# Reading a nanobody interface one mutation at a time

The surface this nanobody covers is built from strands, helices and loops of a DUF4252 domain-containing protein from Ekhidna sp. It offers hydrophobic side chains, a run of acidic residues and a loop bearing an arginine. All the structures and binding outcomes described here come from computation, and none has been measured.

Target sequence: MKKFVLTVMILSITSLAFSQQVVSKYMDKYESDETFTKVSVSSKMFSLFSEMEGSEEDEKLFYDITSKLKGMKVIASEKVSSPKEMYDGAVSDVEKAGFEELMTVKDAEENVKISIREKGGIIEELILVAGGKEKFAMVSIYGEIDLKQISKLASLMRVNQLKYLENIDKAID

Starting nanobody sequence: QVQLVESGGGLVQAEGSLRLSCLVSGDLFAIGVLGWYRQAPGKQREFVARINLFGNTEYADSVRGRFTISKDNSKKTLYLQMGSLQPEDTAVYYCRLFFPRSYWGQGTQVTVSS

Backbone model:
């Protein structure tokens, strides 16, 4: 009986550790580093958006997309001394957390990897990791993710790194 | 409450330069799409330049190569460096932040004399 209870507690602790957002670990690690910008948008903030009446098409589209989201977290810096090592480490941490690669883009200026994590057939989190010349960024979007709507959100946010999701939308149609 | 305050406008001769600034209150500055728009008398407001959270920039064709948008997250300030100014650049210039909705400044007048 005691061994069974201890085993269940160990499994529960391990499950909780794997459920932690990877981006939160990075935000905590660099909490005191002023060269990193750290932003967290809560589900309460998104619910407040849903109560706003937007008059522009972009605002209405943004509201429709974000109504299914639980939050967004961003950590970024343009003063990273070892951006490749930080990018590679972040990609490894994302893979260890059970994310599947959706897309990788590499060009002369940066590397970008977009990964997703599913549960019960629903994409619950999307993570973007970007690294380049002295630059690093990690963006987590979580909730109930629709890739077609994420490509529209990327367009609204002018995120070049997510433009390639538009090709997925066309391929599905 | 998000507030945007533009400054740096004024009178300048053709081929001259100006630098506009926009001070933004609040934490949405770092993640929003920031931009400059302008409106000449009797015309509709038009896009000039924008920059996103990753530093990706876009420019209207009419200003590409002459104007440079930038930002400083620590100062929550958006900039527009305007060079090779021409009389047709005369307008009220507006700062915009989009996230999750549009927030607009009151505008700053730029007048380019020949």
């Amino acid at each position: 009986m005691k061994k069974f209870v201890l085993t269940v507690m160990i499994l529960s602790i391990t499950s909780l550790a794997f459920s932690q957002q990877v981006v939160s670990k990075y935000m905590d690690k660099y909490e005191s580093d002023e060269t990193f910008t750290k932003v967290s948008v809560s589900s309460k903030m998104f619910s407040l958006f849903s109560e706003m009446e937007g008059s522009e098409e972009d605002e209405k589209l943004f509201y429709d997309i974000t109504s299914k989201l639980k939050g967004m977290k961003v950590i970024a810096s343009e003063k990273v001394s070892s951006p490749k090592e930080m990018y590679d480490g972040a990609v490894s941490d994302v893979e260890k957390a059970g994310f599947e690669e959706l897309m990788t883009v590499k060009d002369a200026e940066e590397n970008v990897k977009i990964s997703i994590r599913e549960k019960g057939g629903i994409i619950e989190e999307l993570i973007l990791v970007a690294g380049g010349k002295e630059k690093f960024a990690m963006v987590s979007i979580y909730g109930e993710i629709d890739l077609k709507q994420i490509s529209k959100l990327a367009s609204l946010m002018r995120v070049n790194q997510l433009k390639y999701l538009e090709n997925i939308d066309k391929a599905i149609d | 409450q998000v507030q945007l305050v533009e400054s740096g406008g004024g009178l300048v001769q053709a081929e001259g330069s100006l630098r506009l600034s926009c001070l933004v209150s609040g934490d949405l500055f770092a993640i929003g799409v920031l931009g400059w728009y302008r409106q000449a008398p009797g015309k509709q407001r038009e896009f000039v330049a924008r920059i996103n959270l990753f530093g990706n920039t876009e420019y209207a064709d009419s200003v590409r190569g002459r104007f440079t948008i930038s930002k400083d997250n620590s100062k929550k300030t958006l900039y527009l460096q305007m060079g090779s100014l021409q009389p047709e650049d005369t307008a009220v210039y507006y700062c915009r932040l989009f996230f999750p909705r549009s927030y607009w400044g009151q505008g700053t007048q730029v007048t380019v004399s020949s």

Residues are numbered sequentially along each chain, without an antibody numbering scheme. Mutations are always in the binder, and each variant is compared with the incumbent, the best design so far.

## 1. N52->R

N52, in CDR2, lies against the target's R158 and hydrogen-bonds to its backbone. In the N52->R variant, predicted recognition of the target is poorer than in the incumbent.

No reliable pose emerges. Arginine is probably too long to keep the backbone bond, and it brings positive charge toward R158, which already has the binder's R50 nearby.

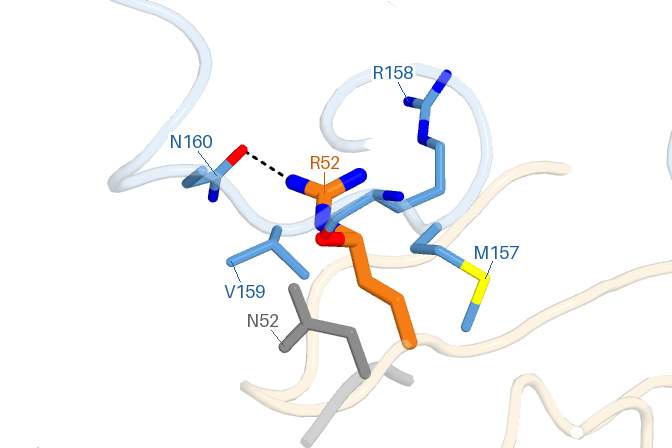
N52->R beside target residues M157 to N160, with the old side chain in gray, the new one in orange and the target in blue. Only one of the repeated predictions is pictured each time, with dashes for its possible hydrogen bonds; some don't hold up in repeat predictions, and the text doesn't count them.

## 2. N52->D

Aspartate keeps the shape of N52, the partner of the target's R158 backbone, but adds negative charge. This variant's predicted affinity is lower than the incumbent's.

Its placement is also uncertain. Since both charges fail here, the neutral amide may be what matters: asparagine can donate a hydrogen bond to a backbone carbonyl, and charged aspartate cannot.

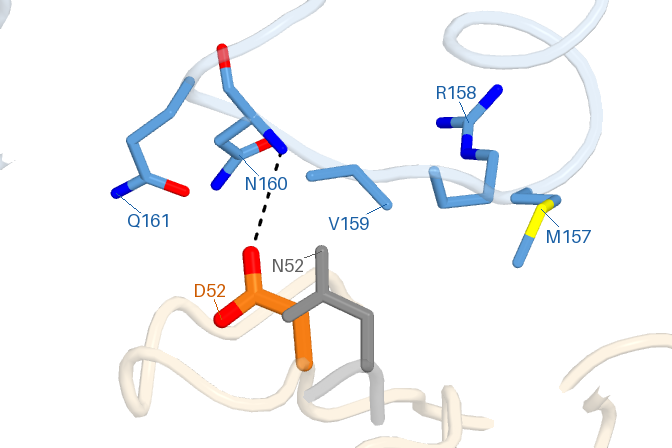
N52->D beside target residues M157 to Q161.

## 3. F99->Y

F99, in CDR3, sits among the target's V41, F49, F62, M72 and M157. Adding a hydroxyl to its ring is predicted to reduce binding.

The complex cannot be modelled with confidence. Those neighbors are all hydrophobic, so the hydroxyl would likely be buried without a good partner.

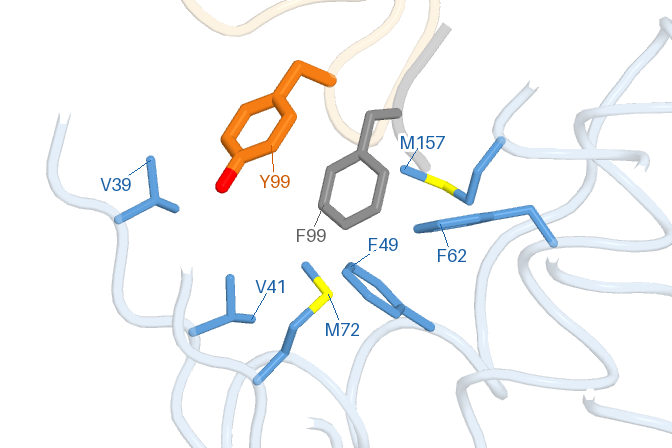
F99->Y among target residues V39, V41, F49, F62, M72 and M157.

## 4. N56->S

N56, in CDR2, rests against the target's N160. In the N56->S variant, the binder's modelled hold on the target is essentially unchanged.

The shorter serine makes no lasting contact, which suggests that touching N160 contributes little in this design. The incumbent keeps N56.

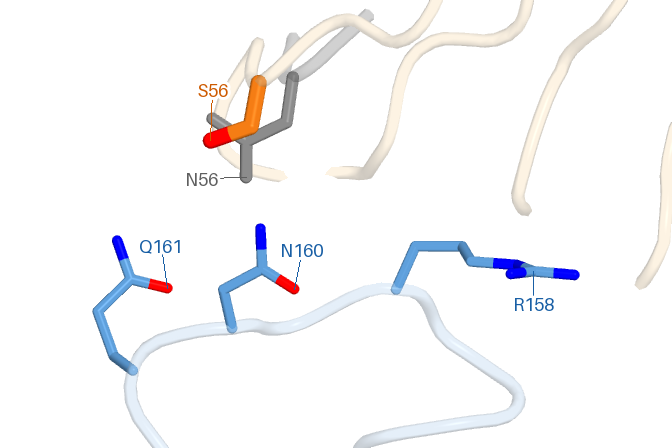
N56->S near target residues R158, N160 and Q161.

## 5. S102->A

S102, in CDR3, hydrogen-bonds to the target's E56 and, through its backbone, to E59. With alanine here, predicted recognition is about equal to the incumbent's.

A102 keeps the backbone bond and lies against E59. Elsewhere, the binder's W104 bonds to E56, A30 meets T37, and the F54 backbone bonds to K135. The serine hydroxyl appears dispensable, perhaps because E56 finds another partner, but the mutation is not adopted.

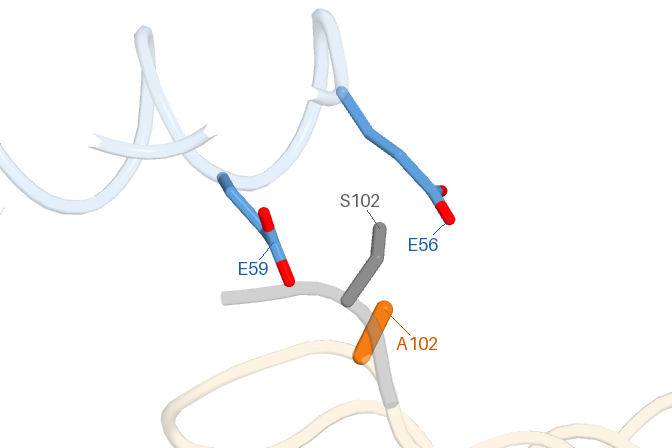
S102->A beside target residues E56 and E59.

## 6. V33->W

V33, in CDR1, fits against the target's M157 and R158. The tryptophan variant has lower predicted affinity than the incumbent.

It yields no dependable pose. A plausible reason is that the space suits a compact side chain, and a bulky indole pushes the surfaces apart.

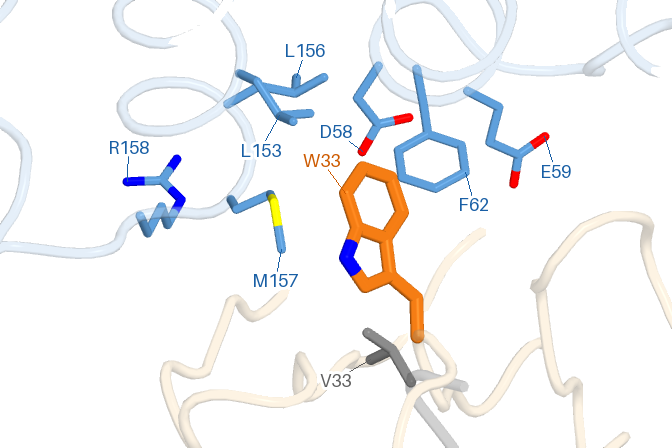
V33->W with target residues including F62, L156, M157 and R158.

## 7. F99->L

Leucine replaces the ring that reaches the target's V41, F49, F62, M72 and M157. This does essentially nothing to predicted binding.

L99 touches only F62 and M157, and the binder's F98 loses its contact with M157. Set beside tyrosine, this suggests that staying nonpolar matters more than staying aromatic, although the contacts do not explain why the lost packing costs so little. F99 stays.

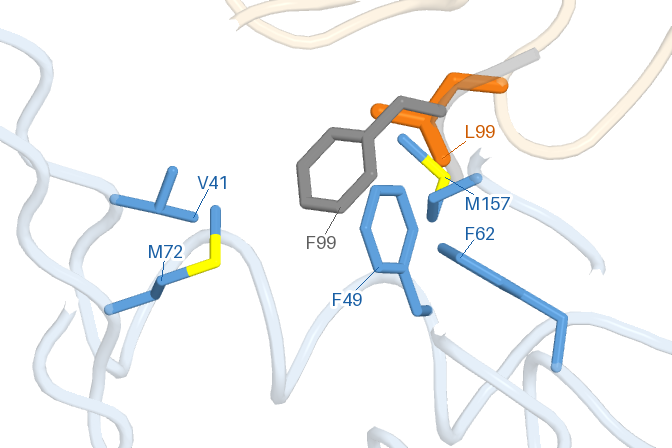
F99->L among target residues V41, F49, F62, M72 and M157.

## 8. S102->N

Asparagine puts a larger polar group where S102 bonds to the target's E56 and E59. The binder's hold is predicted to be weaker.

The variant has no well-defined placement. Because alanine is tolerated, the likelier problem is size: the amide may crowd the acidic residues and disturb the backbone bond to E59.

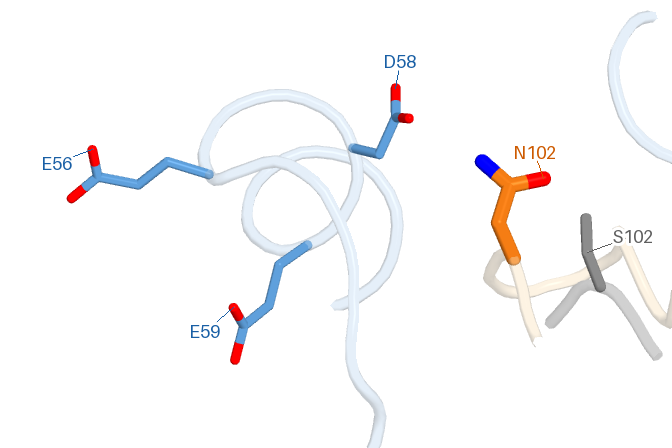
S102->N beside target residues E56, D58 and E59.

## 9. F99->I

Isoleucine is another aliphatic replacement for F99 in the hydrophobic pocket around the target's F62 and M157. Predicted recognition is poorer than in the incumbent.

No trustworthy pose is found. Leucine has the same composition and is tolerated, so hydrophobicity alone is not enough. Isoleucine branches right next to the backbone, which may strain the loop or fit the pocket badly.

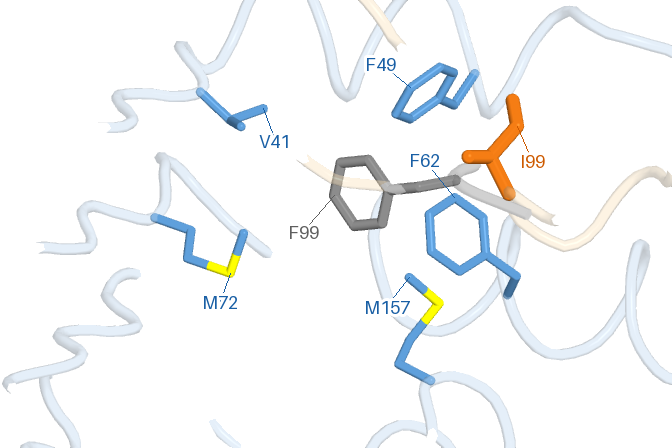
F99->I among target residues V41, F49, F62, M72 and M157.

## 10. N56->M

Methionine offers a longer, flexible, nonpolar chain where N56 touches the target's N160. Predicted affinity is similar to the incumbent's.

M56 lies against Q161 instead, while the binder's A30 reaches T37 and F54 reaches A130. As with serine, position 56 seems to carry little weight in this setting, and the starting design remains the incumbent.

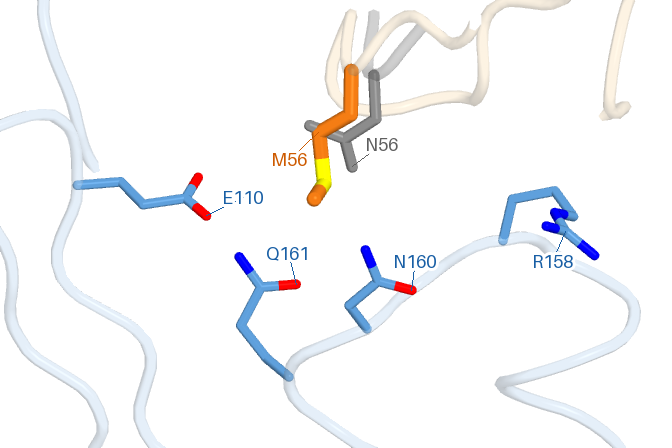
N56->M near target residues E110, R158, N160 and Q161.

## 11. F54->L

F54, in CDR2, contacts the target's strand residues A137 and V139, along with V159 and Q161. Changing it to leucine is predicted to improve binding greatly.

L54 settles against L128. The binder's N52 gains a hydrogen bond to the M157 backbone and N56 gains one to Q161, while F98 loses contact with M157. The smaller side chain may let CDR2 seat more closely, so the benefit could come largely through its neighbors. F54->L is carried forward in the new incumbent.

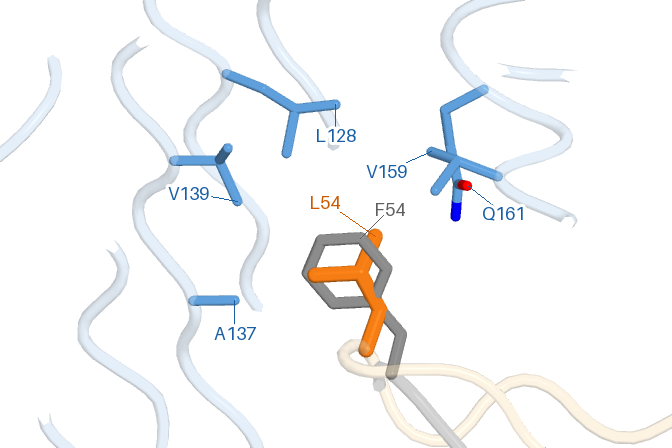
F54->L with target residues L128, A137, V139, V159 and Q161.

## 12. F98->Y

In this incumbent, F98 of CDR3 lies against the target's D58 and F62. In the F98->Y variant, the computed hold on the target is weaker.

Y98 hydrogen-bonds to D58 but gives up F62. The binder gains contacts from I31 to V41 and L54 to V139, plus a salt bridge from R101 to E59. However, N52 loses its bond to M157, S102 loses its bond to E59, and F99 leaves M72. Satisfying the hydroxyl seems to shift the interface at a net cost.

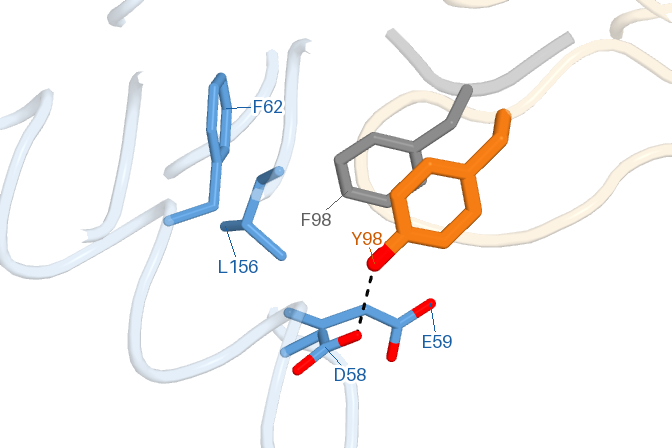
F98->Y beside target residues D58, E59, F62 and L156.

## 13. P100->V

P100, in CDR3, now touches the target's F49, M52, F62 and Y63. With valine, predicted recognition roughly matches the incumbent's.

V100 trades M52 for F46 and keeps the other partners. The binder's F98 reaches L156, F99 reaches F46, and R101 bonds to the M52 backbone. The proline ring is apparently not essential, but these extra contacts bring no clear gain, and valine is not kept.

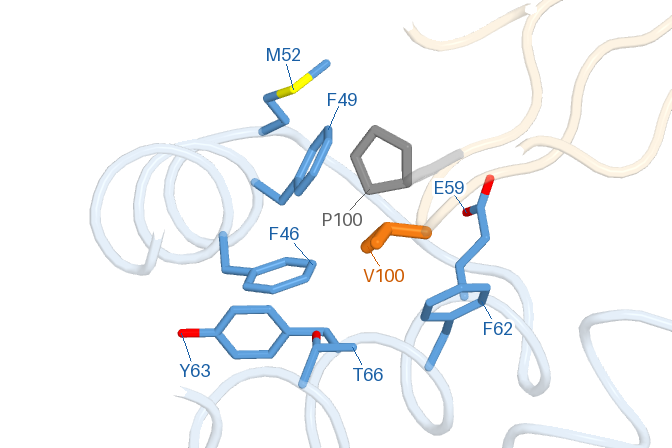
P100->V with target residues including F46, F49, M52, F62 and Y63.

## 14. I31->R

I31, in CDR1, covers the target's strand residues V39, M72 and V74. The arginine variant's predicted affinity is far lower than the incumbent's.

Its binding mode is unresolved. Arginine would probably bury a charge against a nonpolar sheet while giving up isoleucine's close packing.

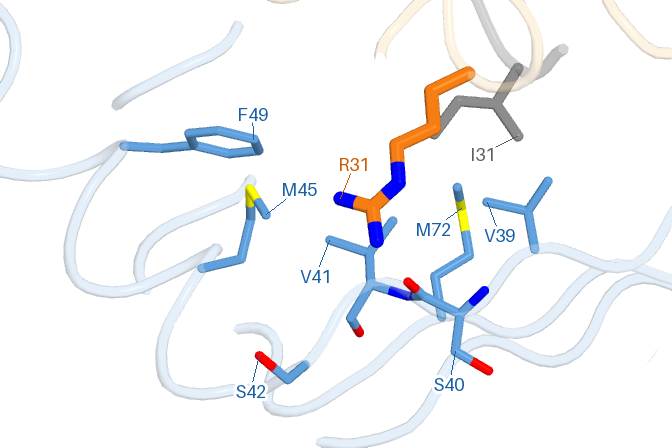
I31->R, laid onto the earlier design's pose, with target residues including V39, V41, M45, F49 and M72.

## 15. N56->L

Since F54->L, N56 has been hydrogen-bonded to the target's Q161. Replacing it with leucine is predicted to reduce binding sharply.

No convincing pose remains. Leucine cannot make that bond, and its branched end may crowd a polar site. Serine and methionine were tolerated alongside F54, so the reseated loop may depend more on N56. The side chain and the background both differ, though, and their effects cannot be separated.

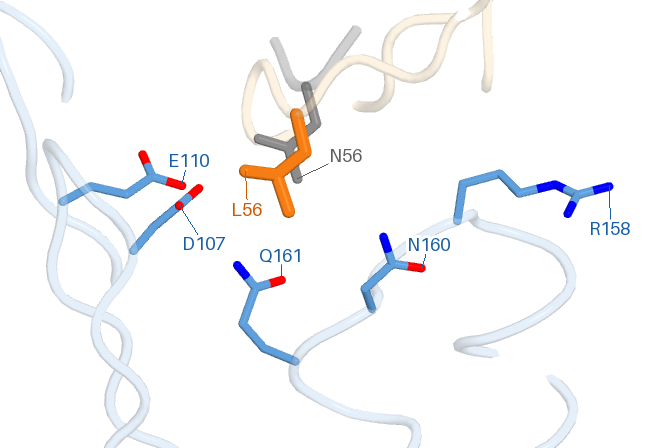
N56->L near target residues D107, E110, R158, N160 and Q161.

## 16. P100->G

Glycine removes the ring that P100 sets against the target's F49, M52, F62 and Y63. The binder's predicted hold becomes much stronger.

G100 itself only grazes F49, E59 and F62, but the binder's F99 gains V41 and F46, and R101 gains F49. Valine also removed the ring without a clear benefit, so glycine's tiny size or backbone freedom is the likely advantage, letting its neighbors settle in. P100->G joins F54->L in the incumbent.

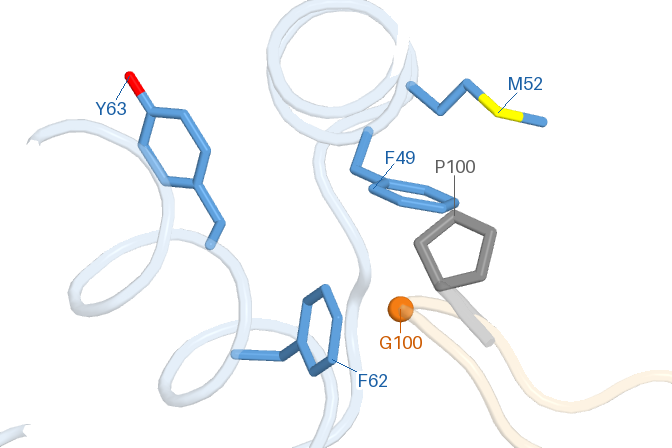
P100->G with target residues F49, M52, F62 and Y63.

## 17. F98->I

Isoleucine replaces the ring that F98 holds against the target's D58 and F62. Predicted recognition is poorer than in the incumbent.

I98 finds no stable contact. The binder's F99 also loses V41, R101 loses F49, and S102 loses its backbone bond to E59. Together with the tyrosine result, this suggests that a plain phenyl ring against F62 helps position the rest of CDR3.

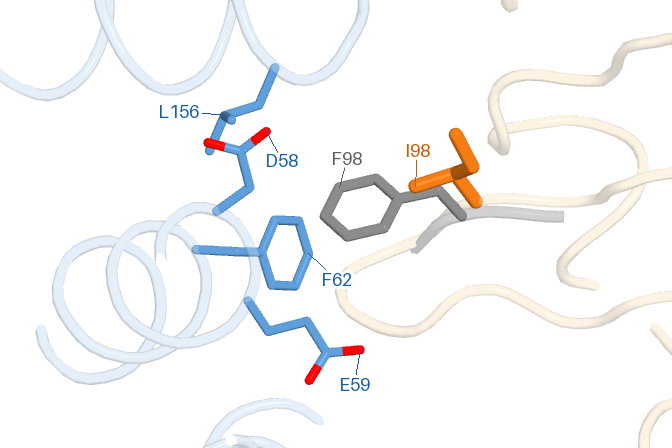
F98->I beside target residues D58, E59, F62 and L156.

## 18. F99->Y

With glycine next door, F99 contacts the target's V41, F46, F49, F62, M72 and M157. In this setting, the tyrosine variant has far lower predicted affinity than the incumbent.

Y99 keeps the helical partners but loses V41 and M72 on the strands. New contacts from the binder's L28 to F49, N73 to T37 and F98 to L156 do not compensate. The hydroxyl probably keeps the ring out of the pocket's nonpolar depths, consistent with tyrosine's earlier result.

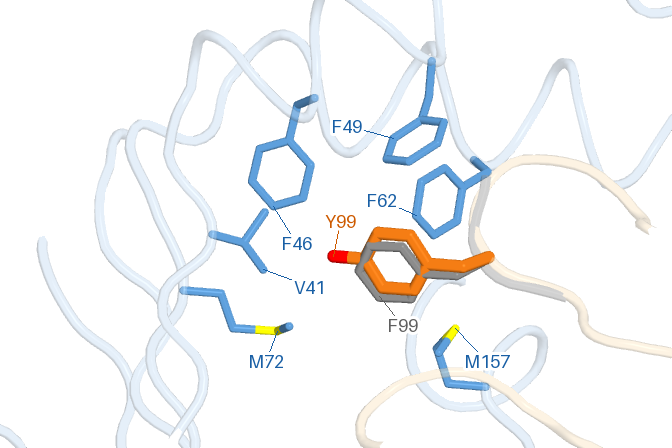
F99->Y among target residues V41, F46, F49, F62, M72 and M157.

## What this target wants from a binder

The best design carries F54->L and P100->G. It is predicted to bind far better than the starting nanobody, and its interface is modelled with confidence.

Final nanobody sequence: QVQLVESGGGLVQAEGSLRLSCLVSGDLFAIGVLGWYRQAPGKQREFVARINLLGNTEYADSVRGRFTISKDNSKKTLYLQMGSLQPEDTAVYYCRLFFGRSYWGQGTQVTVSS

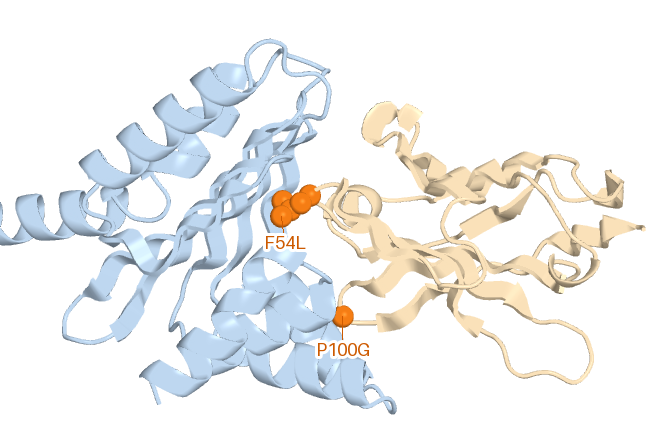
The final complex, with the target in pale blue, the binder in pale orange and the side chains that differ from the start as orange spheres.

The predictions favor a hydrophobic center, with the binder's F99 in the pocket around the target's F49, F62, M72 and M157, F98 against F62, and I31 on the strands. Leucine at 99 was tolerated in the starting design. Around this center, smaller residues fare well: leucine at 54, glycine at 100, the original valine at 33, and serine or alanine at 102.

Along the polar edge, they favor asparagine at binder position 52, bonding to the backbone of M157 and R158, and at 56, bonding to E110 and Q161 in the final design. Salt bridges join the binder's E58 to R158 and R101 to E59, though no mutation tests them.

The predictions argue against tyrosine or isoleucine at 98 and 99, arginine at 31, either charge at 52, extra bulk at 33 or 102, and leucine at 56 alongside L54. Added contacts alone are a poor guide on this surface, where both predicted gains come from smaller side chains that seem to let their neighbors fit better.